The target is a DUF1488 domain-containing protein from Burkholderiaceae.

Target sequence: MTSKLSINATISADRASVSFVAFTREREIQCNITRKALEQCFWAPAGASDERLLKALSDGYERISARVHRKFLAHPSNSIHLDVMDFSS

Starting nanobody, numbered sequentially along the chain: QVQLQESGGGLVEAGGSLRLSCLGSGLVSSIKRRGWFRQAPGKEREFVASIYVRSGSTNYADSVKGRFTISRDNAKNTVYLQMSSLKPEDTAVYYCAGELYSGDMVWGQGTQVTVSS

The predicted pose of the binder on its target:
């Protein structure tokens, strides 16, 4: 069921990351999460199709957006990058 | 808090079978989806199989479809991975994982599976 969150996301040309926009109360944050993070720390199979990769992003969005907000609070920026290390603990 | 503990790993010959178990303890009602990942030496951790706790809906990596079966026993708070037709490339540390309704992931400490030829 897709009635929860809809996420406008773009897979990079080299297919190594996914870009999306996260929202705070104050602004939009341009975000990027690596394929490796989605495969190692979420439910995307290794070598996942675009569809499975985006589903992993959508399914995990609460955790992903919380990490974006924590990084933003620590070091405010209009652009935030997430990798495996951001989810390892 | 939710804790997960794997068991059942070991040495097995190619073509053989092995069943892994993942016992959940603590606030297990907070778990939406449970599953297995694995990490072979020198490789990145990869998804193996998952099961939604409520619906029982399953999903598998292509490399294990038809050979591995994930199942659950909600009364025992345990998830199983039945592995059959094992191959040397299945050799890895297998990690149990749980996705909470919060979106957070909980991981076990891993159990070694070694498939000899």
């Amino acid at each position: 069921m897709t009635s929860k969150l809809s996420i406008n996301a773009t897979i990079s040309a080299d297919r190594a990351s996914v870009s999306f926009v996260a929202f705070t109360r104050e602004r939009e944050i341009q975000c990027n999460i690596t394929r490796k993070a989605l495969e190692q720390c979420f439910w995307a199979p290794a070598g996942a199709s675009d569809e499975r990769l985006l589903k992993a992003l959508s399914d995990g969005y609460e955790r992903i957006s919380a990490r974006v907000h924590r990084k933003f609070l620590a070091h405010p920026s209009n652009s935030i990058h997430l990798d495996v290390m951001d989810f390892s603990s | 808090q939710v804790q997960l503990q794997e068991s059942g790993g070991g040495l097995v010959e190619a073509g053989g079978s092995l069943r892994l178990s993942c016992l959940g303890s603590g606030l297990v009602s907070s778990i939406k989806r449970r599953g297995w990942f694995r990490q072979a030496p020198g490789k990145e951790r990869e998804f193996v199989a998952s099961i939604y706790v409520r619906s029982g809906s399953t999903n598998y990596a292509d490399s294990v479809k038809g050979r591995f079966t994930i199942s659950r026993d909600n009364a025992k708070n345990t998830v199983y991975l039945q592995m059959s037709s094992l191959k040397p490339e299945d050799t890895a540390v297998y990690y149990c994982a749980g996705e909470l309704y919060s979106g957070d992931m909980v991981w076990g400490q891993g159990t070694q599976v070694t498939v000899s030829s």

Nothing here was measured: every structure and every effect on binding is a computed prediction.

## Mutant 1: positions 35 and 104

With G35->V in CDR1 and D104->Q in CDR3, predicted binding moves sharply downward. In the starting design, our first baseline, G35 grazes target W43 and D104 grazes target R63. The mutant cannot be placed reliably on the target. Valine may crowd the tryptophan, or glutamine may give up a useful negative charge, but the pair cannot tell us which. Neither mutation is kept.

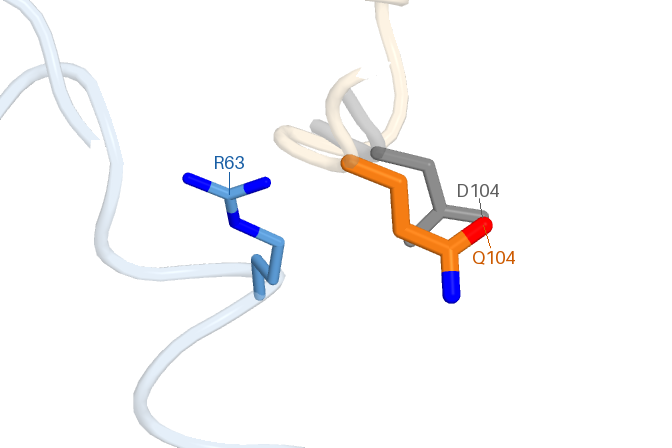
D104->Q near target R63, overlaid on the baseline pose, with the old side chain gray, the new one orange and the target blue. Each close-up shows one of several predicted models, with close polar atoms joined by dashes; the description keeps to bonds found in a majority of the models.

## Mutant 2: positions 98 and 102

For G98->L and S102->Y, both in CDR3, the model expects binding to rise. The old residues brush target W43 and E62 respectively, and neither replacement makes a lasting contact. The gains appear elsewhere: binder K32 hydrogen-bonds to the backbone of target D59, and binder Y52 also bonds to that aspartate. The effect may be indirect, through loop shape. Both mutations enter the baseline.

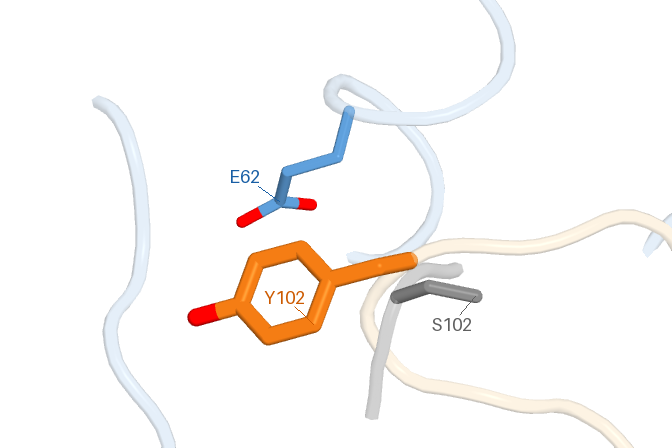
S102->Y beside target E62.

## Mutant 3: positions 35 and 99

With G35->L and E99->M, the modelled interaction suffers badly, and no reliable pose emerges. In the baseline, E99 of CDR3 packs against target W43, hydrogen-bonds to it and forms a salt bridge with target R63. Methionine has no carboxylate for those polar contacts, while leucine adds bulk at position 35, near the same tryptophan. Either could be responsible, and both are dropped.

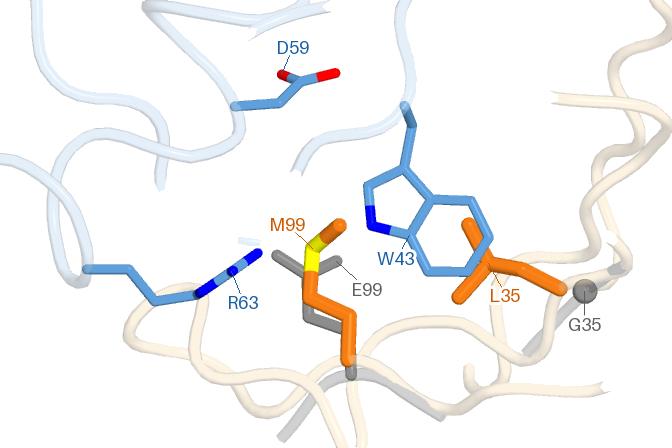
E99->M and G35->L, overlaid on the baseline pose, with target W43, D59 and R63.

## Mutant 4: position 32

After K32->Y in CDR1, computed binding drops far below the baseline. Lysine donates a hydrogen bond to the backbone of target D59, whereas the tyrosine mutant has no convincing placement. This lone mutation suggests that the acidic patch around target D59 and E62 suits a flexible, positive side chain better than an aromatic ring. K32 stays.

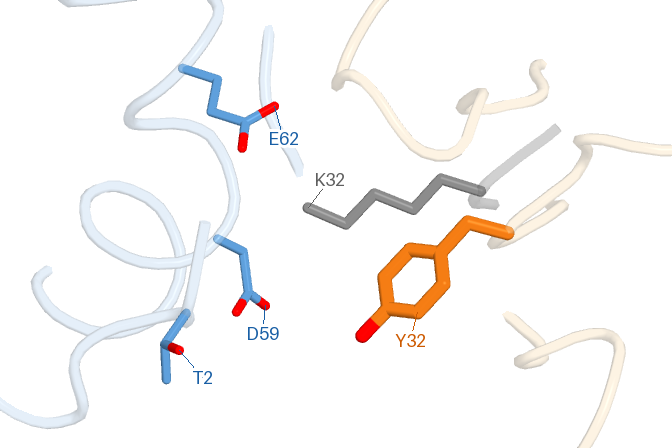
K32->Y with target T2, D59 and E62.

## Mutant 5: positions 34 and 102

For R34->M in CDR1 and the reversion Y102->S, the model expects binding to fall. Position 34 only skims target W43 with either side chain, and serine resumes its faint contact with target E62. Meanwhile, binder K32 loses its bond to target D59, and framework F47 comes away from target A44. Y102 may support the K32 contact indirectly, though R34->M clouds that reading. The baseline stands.

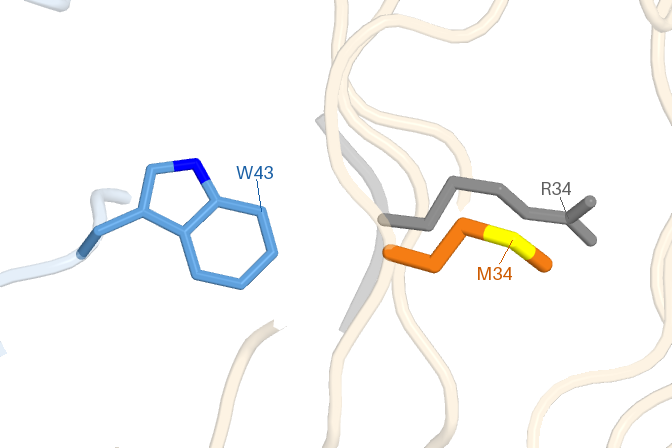
R34->M near target W43.

## Mutant 6: positions 28 and 50

With V28->T in CDR1 and S50->Y in CDR2, the predicted interaction benefits. Position 28 has no persistent target contact before or after. Position 50 lies against target W43 in both designs, but tyrosine plausibly offers the indole ring a broader surface.

Binder K32 gains a salt bridge to target E62, binder F37 meets target Q40, and binder N59 hydrogen-bonds to target R52. In exchange, target Q40 loses its packing with binder E44 and its backbone hydrogen bond with binder R45. Both mutations are carried forward.

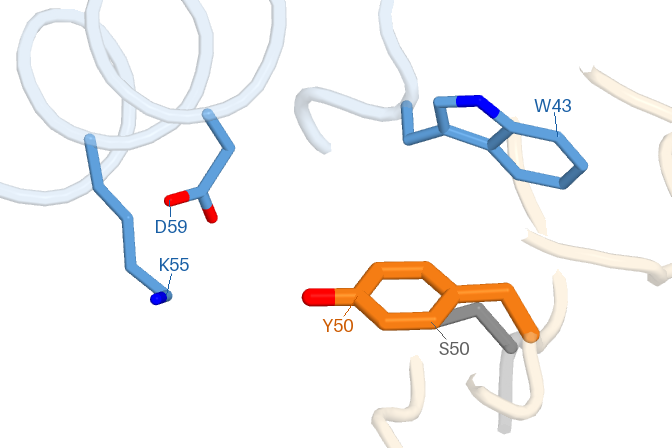
S50->Y with target W43, K55 and D59.

## Mutant 7: position 100

Following L100->D in CDR3, modelled binding moves downward. Both side chains make only glancing contact with target R63, so the contacts do not explain the loss. An acid near an arginine does not automatically form a salt bridge, and the baseline keeps its leucine.

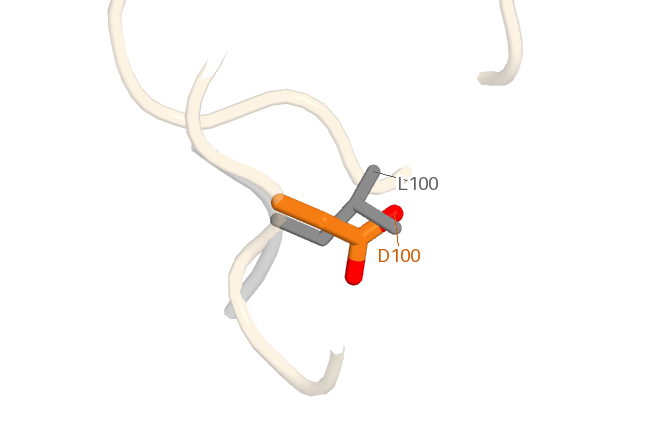
A close view of L100->D.

## Mutant 8: positions 33 and 105

For R33->Q in CDR1 and M105->L in CDR3, binding is expected to fall steeply. Glutamine still rests on target W43, and leucine keeps methionine's contacts with target W43 and R63 while adding C41. However, the salt bridge from binder K32 to target E62 disappears. Removing a positive charge near the acidic patch may contribute, but the contacts hardly account for so large a drop. Neither mutation is retained.

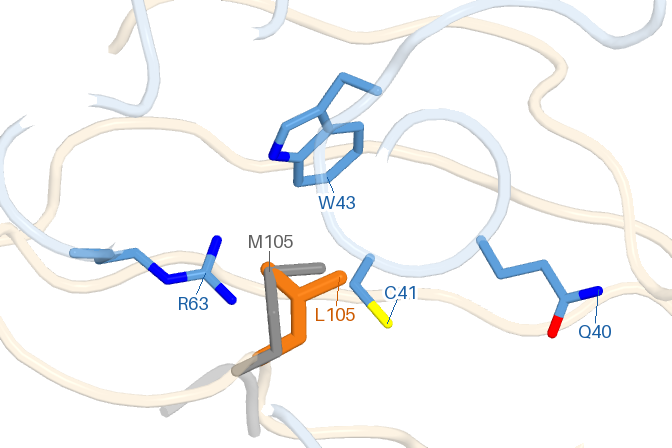
M105->L among target Q40, C41, W43 and R63.

## Mutant 9: positions 33 and 59

With R33->K and N59->H, the computed interaction suffers. Lysine preserves the packing on target W43 and adds a salt bridge to target D59. In CDR2, however, histidine gives up asparagine's hydrogen bond to target R52, and the backbone of binder Y60 releases that arginine too. These losses may outweigh the new ion pair. The baseline is unchanged.

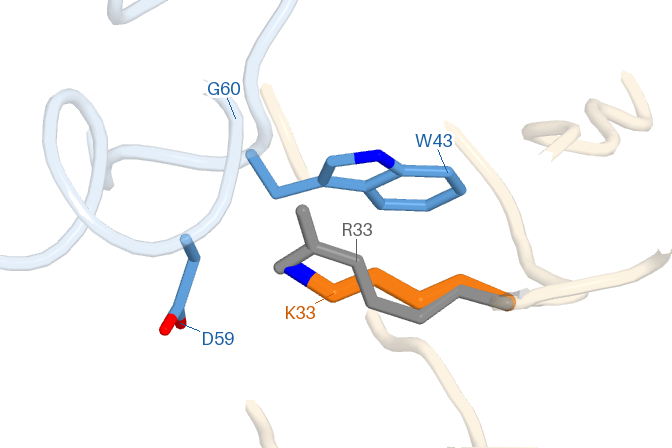
R33->K with target W43, D59 and G60.

## Mutant 10: positions 35 and 103

After G35->R and G103->W, predicted binding moves far downward, with no dependable pose to inspect. In the baseline, G35 sits at the edge of target W43, and the backbone of G103 in CDR3 hydrogen-bonds to target R63. Replacing glycine with such large residues could cause crowding at either site. Both mutations are discarded.

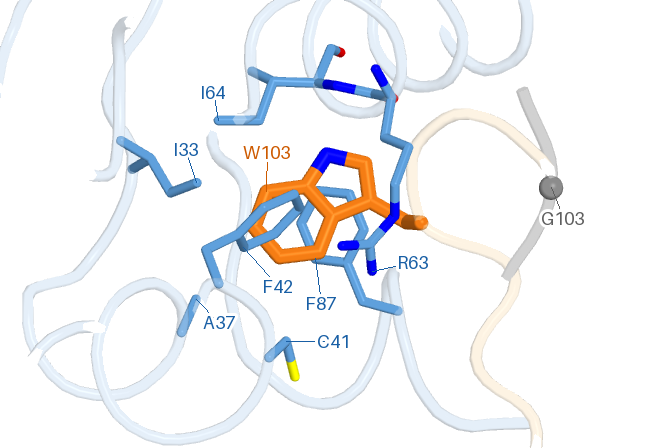
G103->W, overlaid on the baseline pose, among target residues including C41, F42, R63 and F87.

## Mutant 11: positions 97 and 104

For A97->S and D104->T in CDR3, the model expects weaker binding. Position 97 remains in marginal contact with target W43. Aspartate 104 brushes target F87, and threonine also brushes target R63 and S89 without forming anything firm. Losing a negative charge near the target's arginines is one possible cost, though the contacts are inconclusive. The baseline stays.

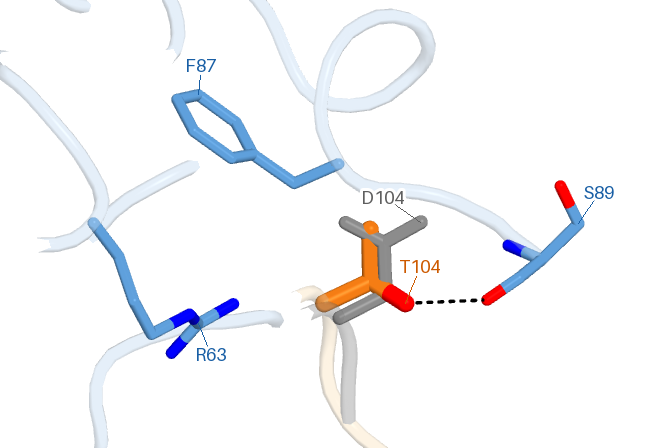
D104->T with target R63, F87 and S89.

## Mutant 12: positions 101 and 102

With Y101->N and Y102->W, the interaction is predicted to suffer. Asparagine retains the light contacts with target E62 and R63, but tryptophan loses the slight touch that Y102 now makes on target E62. Binder K32 also loses its salt bridge to that glutamate. One or both tyrosines may help position CDR3, and both remain in the baseline.

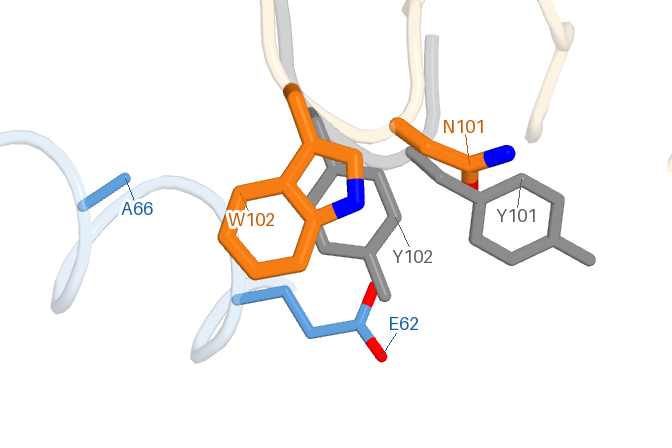
Y101->N and Y102->W near target E62 and A66.

## Mutant 13: positions 52 and 105

After Y52->A in CDR2 and M105->F, modelled binding moves below the baseline. Alanine cannot make tyrosine's hydrogen bond to target D59. Phenylalanine keeps methionine's partners and also reaches target C41 and F42.

Elsewhere, binder R33 gains packing and a salt bridge with target D59, and binder E44 replaces F37 against target Q40. Binder K32 loses its bridge to target E62, and binder E99 stops packing against target R63. The new contacts apparently fail to repay the losses, and neither mutation is kept.

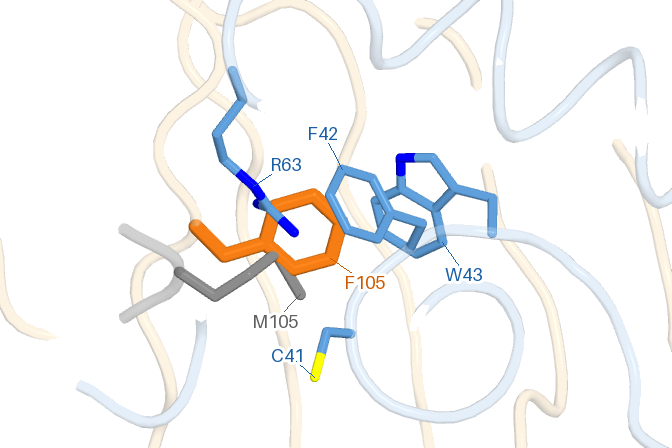
M105->F among target C41, F42, W43 and R63.

## Mutant 14: position 50

For the reversion Y50->S, the model expects binding to fall. Serine still touches target W43, but binder K32 loses its bridge to target E62, and binder F47 leaves target A44. Because T28 is still present, this mutant isolates the value of Y50, whose ring probably helps seat the surrounding interface. Tyrosine stays.

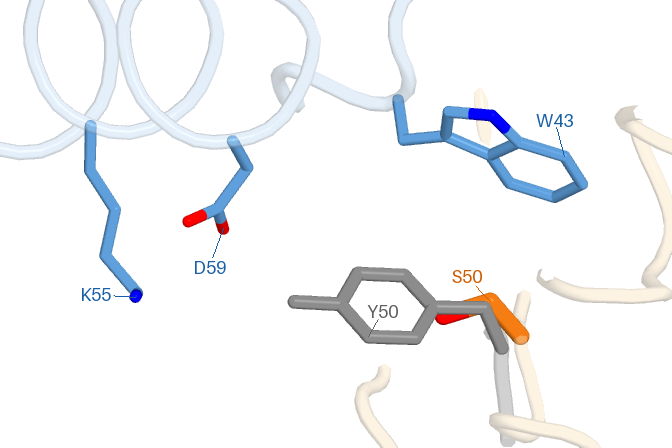
Y50->S with target W43, K55 and D59.

## Mutant 15: position 103

With G103->E, the computed interaction benefits. Glycine's backbone hydrogen bond to target R63 gives way to a mere graze, so the direct contacts do not explain the gain. Longer-range attraction to target R63 and R67 is one possibility. E103 joins the baseline, showing that this position need not be glycine.

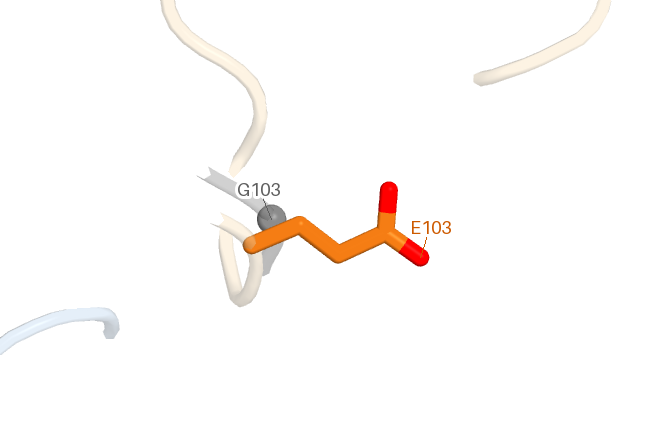
A close view of G103->E.

## Mutant 16: positions 34 and 35

After R34->Y and G35->Q, predicted binding moves sharply downward. Both original residues lightly touch target W43, and the mutant finds no trustworthy pose. Valine, leucine, arginine and glutamine at position 35 all accompany this result, suggesting there is little room there, although none is tested alone. Both mutations are rejected.

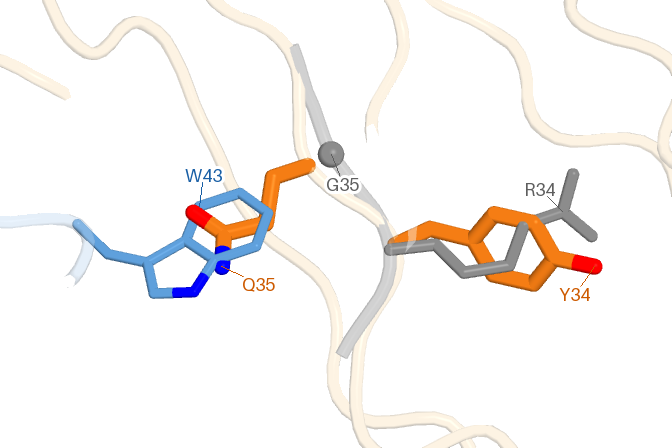
R34->Y and G35->Q, overlaid on the baseline pose, near target W43.

## What this target wants

The best design is mutant 15, which carries V28->T, S50->Y, G98->L, S102->Y and G103->E and is predicted to bind far better than the start, with a confidently modelled interface.

Final sequence: QVQLQESGGGLVEAGGSLRLSCLGSGLTSSIKRRGWFRQAPGKEREFVAYIYVRSGSTNYADSVKGRFTISRDNAKNTVYLQMSSLKPEDTAVYYCALELYYEDMVWGQGTQVTVSS

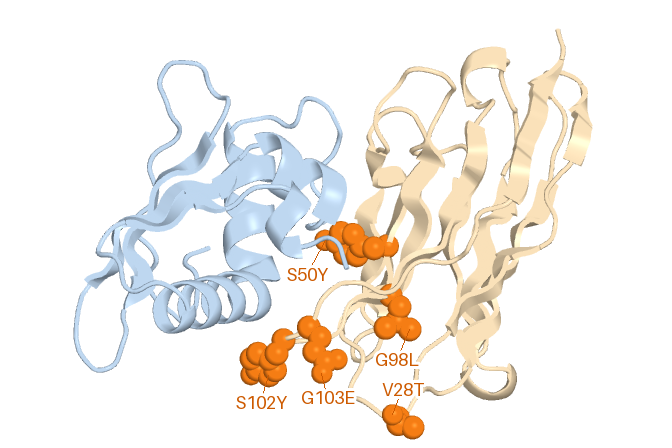
The whole final complex, with the target pale blue, the binder pale orange and side chains that differ from the start as orange spheres.

The predictions favor a binder that surrounds target W43 with aromatic rings at F37, F47 and Y50 and long side chains at R33, E99 and M105. Polar contacts flank this center. Binder K32 pairs with target E62 and the backbone of D59, binder N59 and D62 hold target R52, and binder E44 engages target K36 and Q40.

In CDR3, the favored design has acids at particular places: E99 bridges to target R63, D104 bridges to target R67, and E103 helps without a firm partner. It also keeps Y101, which bonds backbone to backbone with target R63, and Y102, which lies against target E62.

Single mutations argue against tyrosine at binder position 32, serine at 50 and aspartate at 100. With less certainty, paired mutations argue for keeping glycine at 35 and against trading the hydrogen bonds of binder Y52, N59 or E99 for new contacts or hydrophobic bulk.